Binder substitutions at the surface of ribosomal protein uS10

The target is small ribosomal subunit protein uS10 from Bilateria.

Target sequence: MAFKDSGKAPVEQEVAIHRIRITLTSRNVKSLEKVCADLIRGAKEKNLKVKGPVRMPTKTLRITTRKTPCGEGSKTWDRFQMRIHKRLIDLHSPSEIVKQITSISIEPGVEVEVTIADA

Starting binder sequence: GPPGRVTVTFRDDDGRNVFIGTLTYDARRDTATIRARADGARGRLILIRVIDRAIEFEETMRRIVRANQ

Modelled complex:
Amino acid sequence: MAFKDSGKAPVEQEVAIHRIRITLTSRNVKSLEKVCADLIRGAKEKNLKVKGPVRMPTKTLRITTRKTPCGEGSKTWDRFQMRIHKRLIDLHSPSEIVKQITSISIEPGVEVEVTIADA
Amino acid sequence: GPPGRVTVTFRDDDGRNVFIGTLTYDARRDTATIRARADGARGRLILIRVIDRAIEFEETMRRIVRANQ
């Protein structure tokens, strides 16, 4: 069969696949787990390539201060600890398909970082 | 060039603030980044909207950068 000009079909028809990296950060690990699960489920329902969630190392912040300004106890110190959890999800998608994923509400206290690159 | 950084407030169709974020474009890697969180207790952060805005930002910046060499 002579190869005919089906190549005039717009193979370049703006089906740009984006590499999308979502990084979620919070002190509340249950909030992170819920968002990750919802995103991965939505991506799989749309047959998107998805990887993760990757658990990044938990950052522990430790703050040591003198106790109370009133000066009770001559050498007493307070130590406070806070853990910051982080999850990373990668997916590849055209923009029109990712828009079709079910809305995912994110609670206050969760920070979202999205990085986009072309595939 | 060095990365650009812009702080923006994203609003829904009703004009309410839904989240606050920063936009950064890295011309060396041709990557766009949005960092976002809900704008106070009344803000509504919708993940897919953040992703959509990030894609629009990347496409716009890539076009501008390529036009300027």

All structures and binding effects described here are computed, and would need experiments to confirm them.

The starting binder is the first reference, the design against which a variant is judged. The first step changes its aspartate 30 to leucine, threonine 33 to tyrosine and isoleucine 48 to methionine. Asp30 grazes the target, Thr33 hydrogen-bonds to target Thr115, and Ile48 rests on target Lys99 and Ile101. Predicted affinity falls sharply. No reliable pose emerges, leaving the cause open.

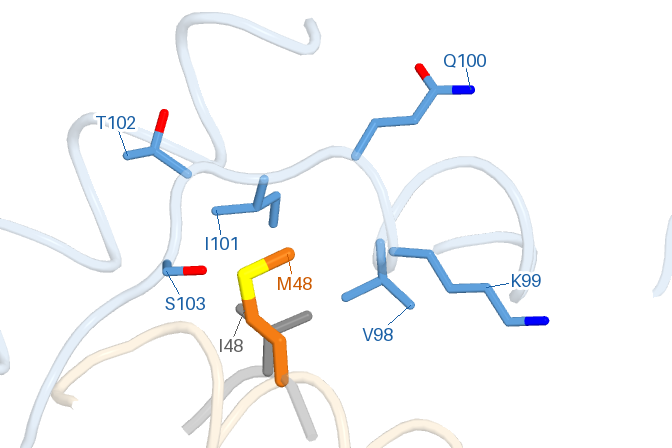
Isoleucine 48 to methionine, overlaid on the reference pose near target Lys99 and Ile101, with the old side chain gray, the new orange and target residues blue. Each close-up shows one of several predicted models, with close polar atoms joined by dashes; some don't hold up in repeat predictions, and the text doesn't count them.

The second step changes glutamates 58 and 59 to arginine in the binder's helix. Glu58 lies against target Ile116, near the like-charged Asp118, while Glu59 hydrogen-bonds to target His18. The pair is predicted to strengthen binding, and this variant becomes the reference. Arg58 contacts target Ile116 and Ala117 and forms a salt bridge with Asp118, whereas Arg59 makes little contact. Turning repulsion into attraction probably explains the gain.

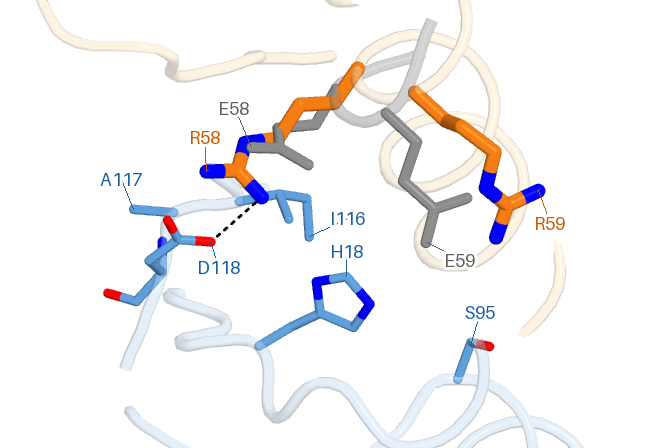
Glutamates 58 and 59 to arginine, near target His18, Ile116 and Asp118.

Next come arginine 37 to histidine, leucine 47 to aspartate and isoleucine 55 to glutamine. Arg37 is peripheral, but Leu47 sits against target Leu39, Ile104 and Ile106, and Ile55 against target His18, Ser95 and Ile116. The combination is computed to be strongly unfavorable. It yields no dependable pose, plausibly because burying a carboxylate among hydrophobic residues is costly.

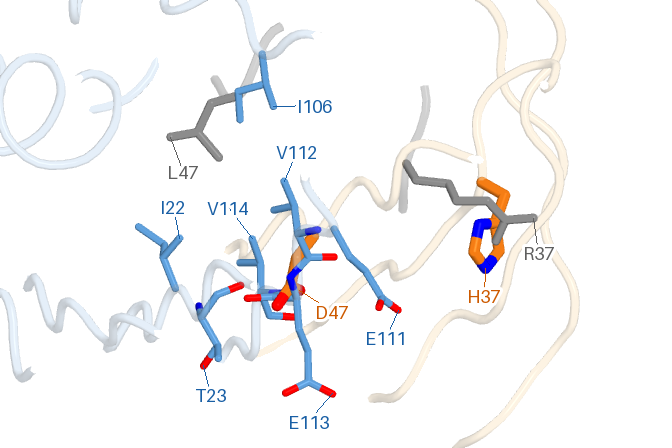
Leucine 47 to aspartate and arginine 37 to histidine, overlaid on the reference pose near target Ile106 and Glu111.

The fourth step changes leucine 45 to valine, alanine 54 to tyrosine and arginine 62 to tyrosine. On the target, Leu45 contacts Ile106 and Val112, Ala54 meets Ile116, and Arg62 pairs with Asp118. The variant is predicted to bind far more weakly. Its placement is uncertain, although tyrosine may be too large for position 54.

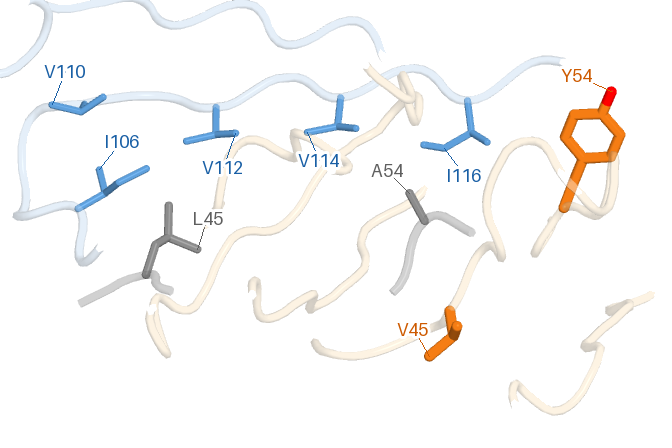
Leucine 45 to valine and alanine 54 to tyrosine, overlaid on the reference pose near target Ile106 and Ile116.

Isoleucine 34 to tryptophan is then paired with leucine 45 to lysine. Ile34, in the binder's third strand, shares a backbone hydrogen bond with target Val114, as the loop residue Leu45 does with target Ile106. Predicted affinity falls. Trp34 preserves its contacts, but Lys45 leaves target Ile106 and Val112, and binder Leu47 loses target Ile104, suggesting a loosened loop.

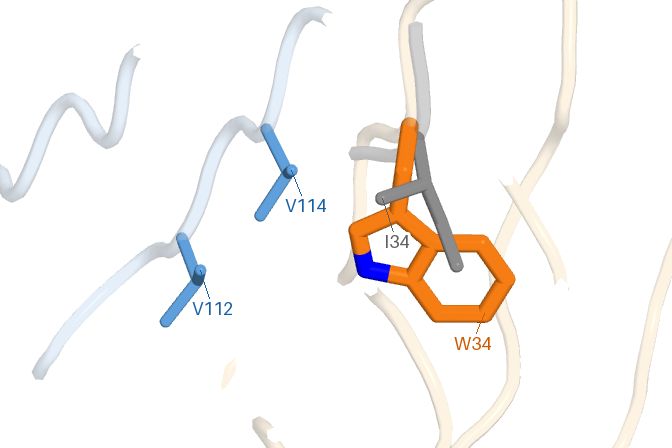
Isoleucine 34 to tryptophan, beside target Val112 and Val114.

The sixth step changes arginine 35 to methionine, alanine 41 to threonine and arginine 58 to glycine. Arg35 forms salt bridges with target Glu111 and Glu113, Ala41 skims target Pro108, and Arg58 pairs with target Asp118. Together they are predicted to weaken binding. Met35 still touches Glu113, but both positions lose their salt bridges, the likely cost.

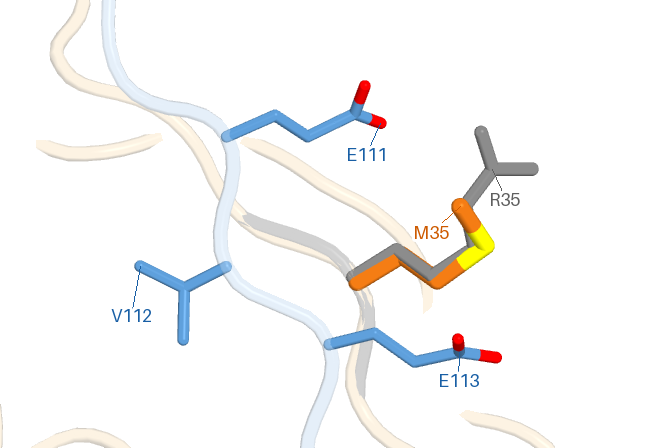
Arginine 35 to methionine, beside target Glu111 and Glu113.

Alanine 54 to methionine and arginine 58 to lysine alter helix residues that both touch target Ile116. The result is computed to be highly unfavorable. Lys58 retains arginine's contacts, while Met54 reaches target Val114 and binder Ile51 loses target Ile22 and Val114. The longer methionine may crowd Ile51 out of place.

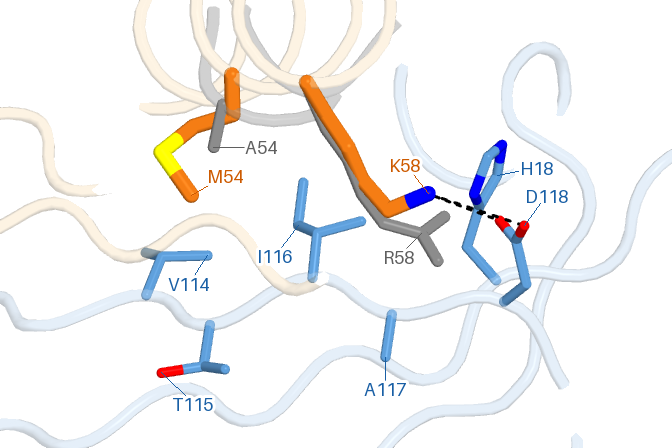
Alanine 54 to methionine and arginine 58 to lysine, near target Val114, Ile116 and Asp118.

The eighth step changes aspartate 30 to tyrosine, threonine 33 to isoleucine and leucine 47 to serine. Asp30 lies near target Asp118, Thr33 bonds to target Thr115, and Leu47 occupies the hydrophobic patch around target Ile104. Predicted affinity falls steeply. No trustworthy pose is available, but serine would presumably fill that patch poorly, and isoleucine lacks threonine's hydroxyl.

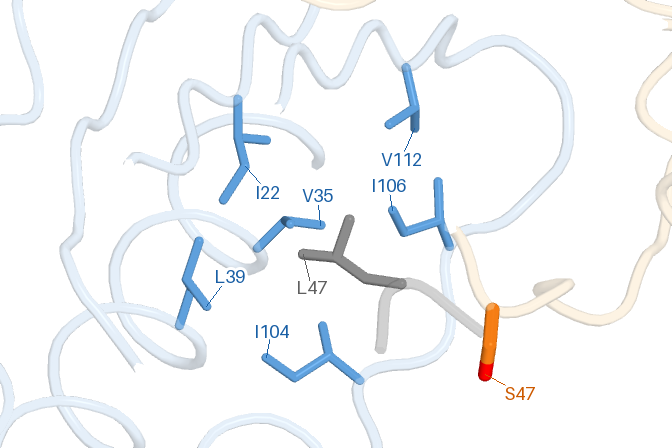
Leucine 47 to serine, overlaid on the reference pose near target Leu39, Ile104 and Ile106.

Aspartate 30 to alanine, isoleucine 34 to leucine and isoleucine 46 to serine follow. The original residues adjoin target Asp118, Val114 and Ser105, respectively. Predicted affinity is essentially unchanged, so the reference stays. Ala30 removes a repulsion, Leu34 keeps only its backbone bond, and Ser46 hydrogen-bonds to target Ser103. Small gains and losses may cancel.

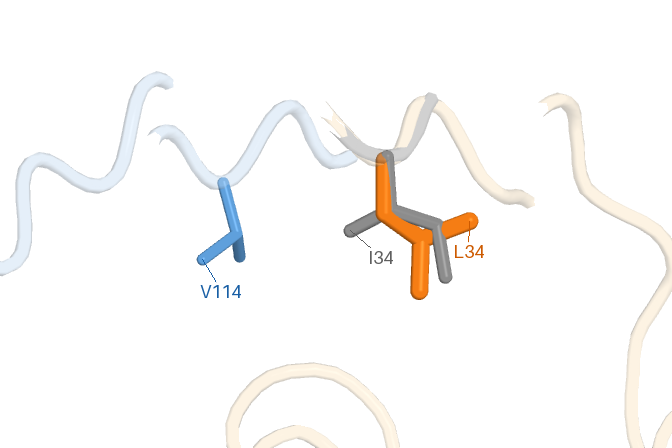
Isoleucine 34 to leucine, beside target Val114.

The tenth step changes isoleucine 34 to tryptophan, alanine 38 to methionine and glycine 40 to tryptophan. Ile34 contacts target Val114, and Ala38 rests on target Pro108, which Gly40 brushes. This variant is predicted to bind more weakly. Trp34 adds target Val112, Met38 trades Pro108 for target Glu111, and Trp40 finds no stable partner. The added bulk may fit poorly along the strand.

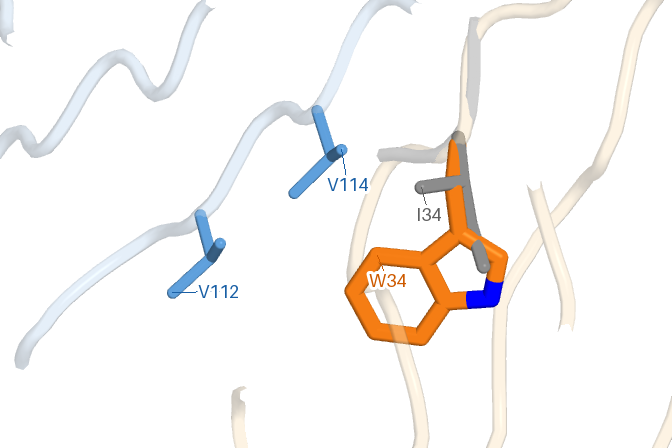
Isoleucine 34 to tryptophan, with target Val112 and Val114.

Threonine 31 to phenylalanine, alanine 41 to aspartate and arginine 44 to histidine replace residues that only graze the target. Predicted binding holds level, and the reference is retained. Phe31 gains contact with target Thr115 and Ala117, apparently to little effect, while Asp41 and His44 remain marginal.

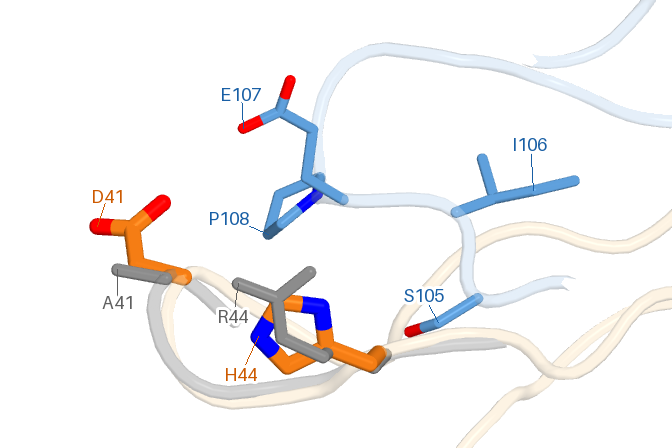
Arginine 44 to histidine and alanine 41 to aspartate, near target Glu107 and Pro108.

The twelfth step changes isoleucine 34 to arginine, arginine 44 to valine and leucine 45 to valine. Arg44 is peripheral, whereas Ile34 covers target Val114 and Leu45 covers target Ile106 and Val112. The set is predicted to weaken binding greatly. The binder cannot be placed reliably; a charge beside Val114 and a shorter side chain at 45 could both contribute.

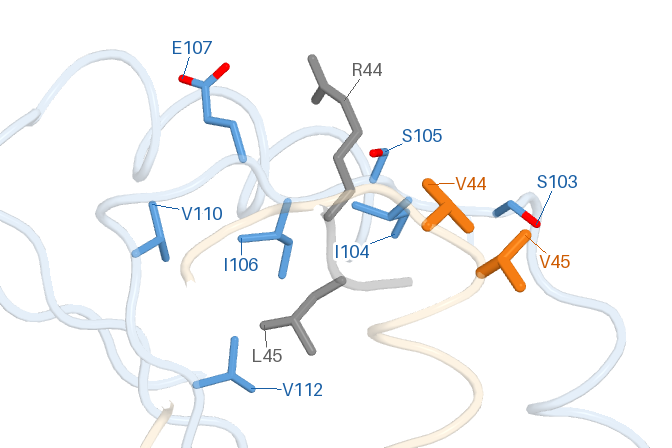
Arginine 44 and leucine 45 to valine, overlaid on the reference pose near target Ile106, Glu107 and Val112.

Alanine 36 to leucine accompanies arginine 58 to valine. Ala36 bonds through its backbone to target Val112, and Arg58 pairs with target Asp118. Predicted affinity falls markedly. Leu36 keeps the backbone bond, but Val58 loses the salt bridge, and binder Ile34 and Ala38 lose their packing. Both lost charge and strand crowding may matter.

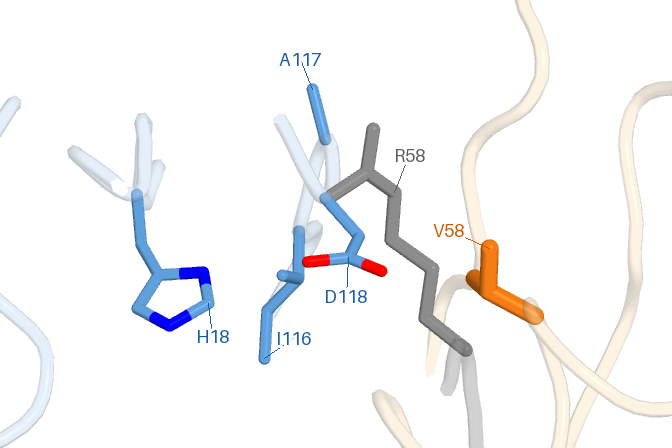
Arginine 58 to valine, near target Ile116 and Asp118.

The fourteenth step changes threonine 33 to glutamine and isoleucine 48 to tryptophan. Thr33 contacts target Glu113 and Thr115, and Ile48 target Lys99 and Ile101. The computed effect is neutral, and neither is kept. Gln33 hydrogen-bonds to both partners, and Trp48 spreads over target Ser95, Val98, Lys99 and Thr102. Binder Ile51, however, loses target Ile20 and Ile22, perhaps offsetting these gains.

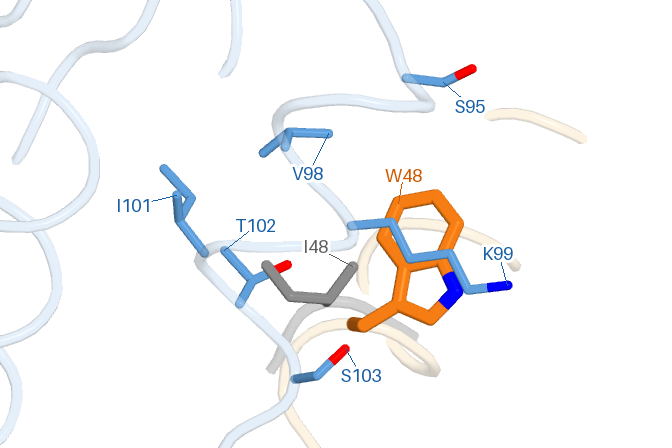
Isoleucine 48 to tryptophan, near target Val98, Lys99 and Thr102.

Next are alanine 32 to tryptophan and isoleucine 46 to threonine. Ala32 shares a backbone hydrogen bond with target Ile116, and Ile46 leans on target Ser105. The variant is predicted to bind much more weakly. No convincing pose results, possibly because tryptophan obstructs strand pairing.

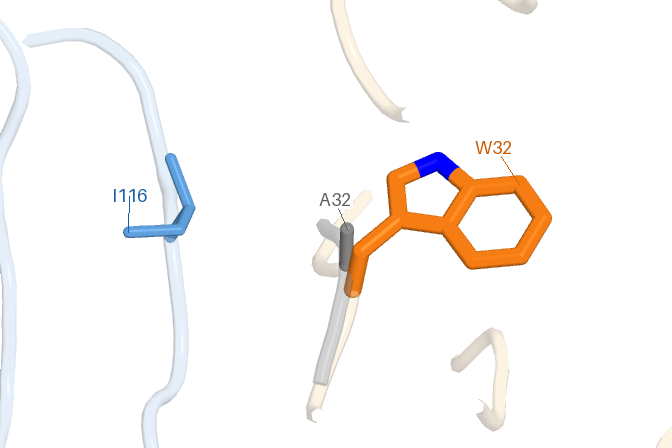
Alanine 32 to tryptophan, beside target Ile116.

The sixteenth step changes arginine 44 to lysine, leucine 45 to isoleucine and isoleucine 46 to aspartate. On the target, Arg44 brushes Glu107, Leu45 contacts Ile106 and Val112, and Ile46 meets Ser105. This variant is predicted to bind more tightly and becomes the reference. Lys44 forms a salt bridge with Glu107, and Ile45 keeps Val112 and the backbone bond to Ile106. Binder Asp46 and Asn17 hydrogen-bond to target Ser103 and Ser105, respectively. The loop seems better matched to this polar edge, though no substitution can be credited alone.

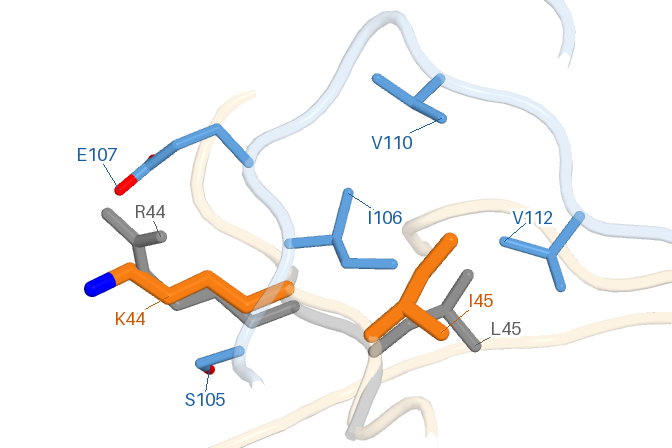
Arginine 44 to lysine and leucine 45 to isoleucine, near target Ile106, Glu107 and Val112.

Arginine 58 to asparagine and arginine 59 to methionine follow. Arg58 contacts target Ile116, Ala117 and Asp118, while Arg59 skims target Ser95. The pair is computed to be very unfavorable. Met59 reaches target His18, but Asn58 offers Asp118 only a neutral hydrogen bond, probably a poor replacement for the salt bridge.

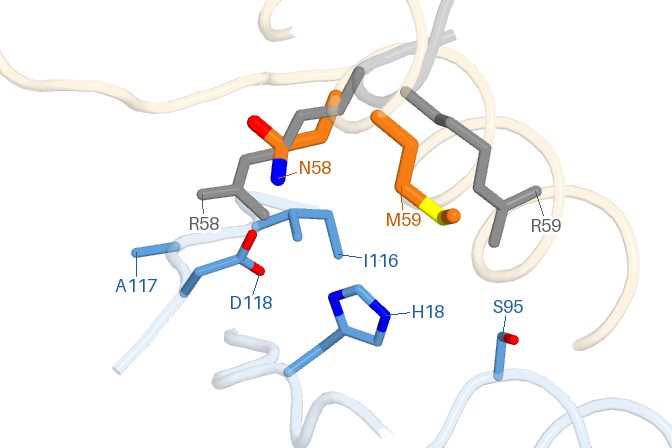
Arginine 58 to asparagine and arginine 59 to methionine, near target His18 and Asp118.

The eighteenth step changes threonine 24 to valine, valine 50 to alanine and aspartate 52 to leucine. Thr24 has no stable target contact, Val50 touches target Val114, and Asp52 pairs with target Lys99. Predicted affinity falls. Val24 stays uninvolved, Ala50 loses contact, and Leu52 lies against target Ser95, Val98 and Lys99. Reduced packing at 50 and lost salt bridges at binder positions 52 and 44 may share responsibility.

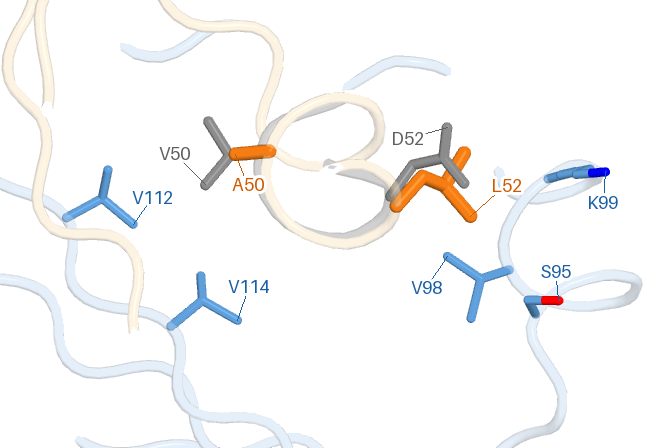
Aspartate 52 to leucine and valine 50 to alanine, near target Lys99 and Val114.

The nineteenth step changes leucine 47 to valine, aspartate 52 to serine and arginine 62 to isoleucine. Leu47 fills its hydrophobic patch, while Asp52 and Arg62 pair with target Lys99 and Asp118. Predicted affinity scarcely moves, and the reference stands. Val47 keeps target Ile104 and Ile106. Both salt bridges disappear, but binder Glu56 now pairs with Lys99, which may compensate.

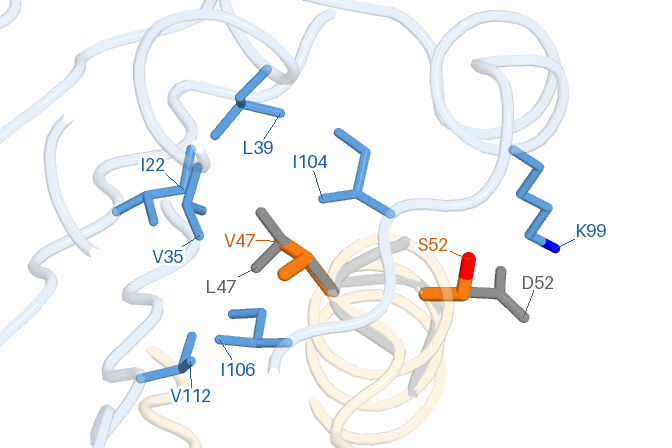
Leucine 47 to valine and aspartate 52 to serine, near target Lys99, Ile104 and Ile106.

The best design carries Arg58 and Arg59 from the second step and Lys44, Ile45 and Asp46 from the sixteenth, and is predicted to bind far more tightly than the start.

Final binder sequence: GPPGRVTVTFRDDDGRNVFIGTLTYDARRDTATIRARADGARGKIDLIRVIDRAIEFRRTMRRIVRANQ

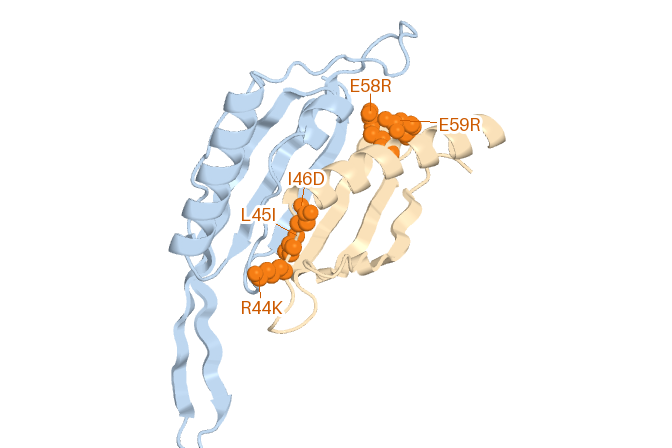
The final complex, with the target pale blue, the binder pale orange and side chains that differ from the start as orange spheres.

The predictions favor a binder whose residues 32, 34 and 36 pair through their backbones with target Ile116, Val114 and Val112, with alanine at 32 and 36 and isoleucine or leucine at 34. Aliphatic side chains at binder positions 45, 47, 50, 51 and 55 cover the adjoining hydrophobic surface, beside a small residue at 54. Around this core, they favor binder Arg58 at target Asp118, Arg35 at target Glu113, Lys44 at target Glu107, a hydrogen-bonding residue at 46 and an acidic group near target Lys99.

The predictions disfavor variants with bulk at binder positions 32, 36 or 54, charge at 34 or 45, polar residues at 47, or any tested replacement of Arg58. Because substitutions always come in groups, each of these preferences remains an inference.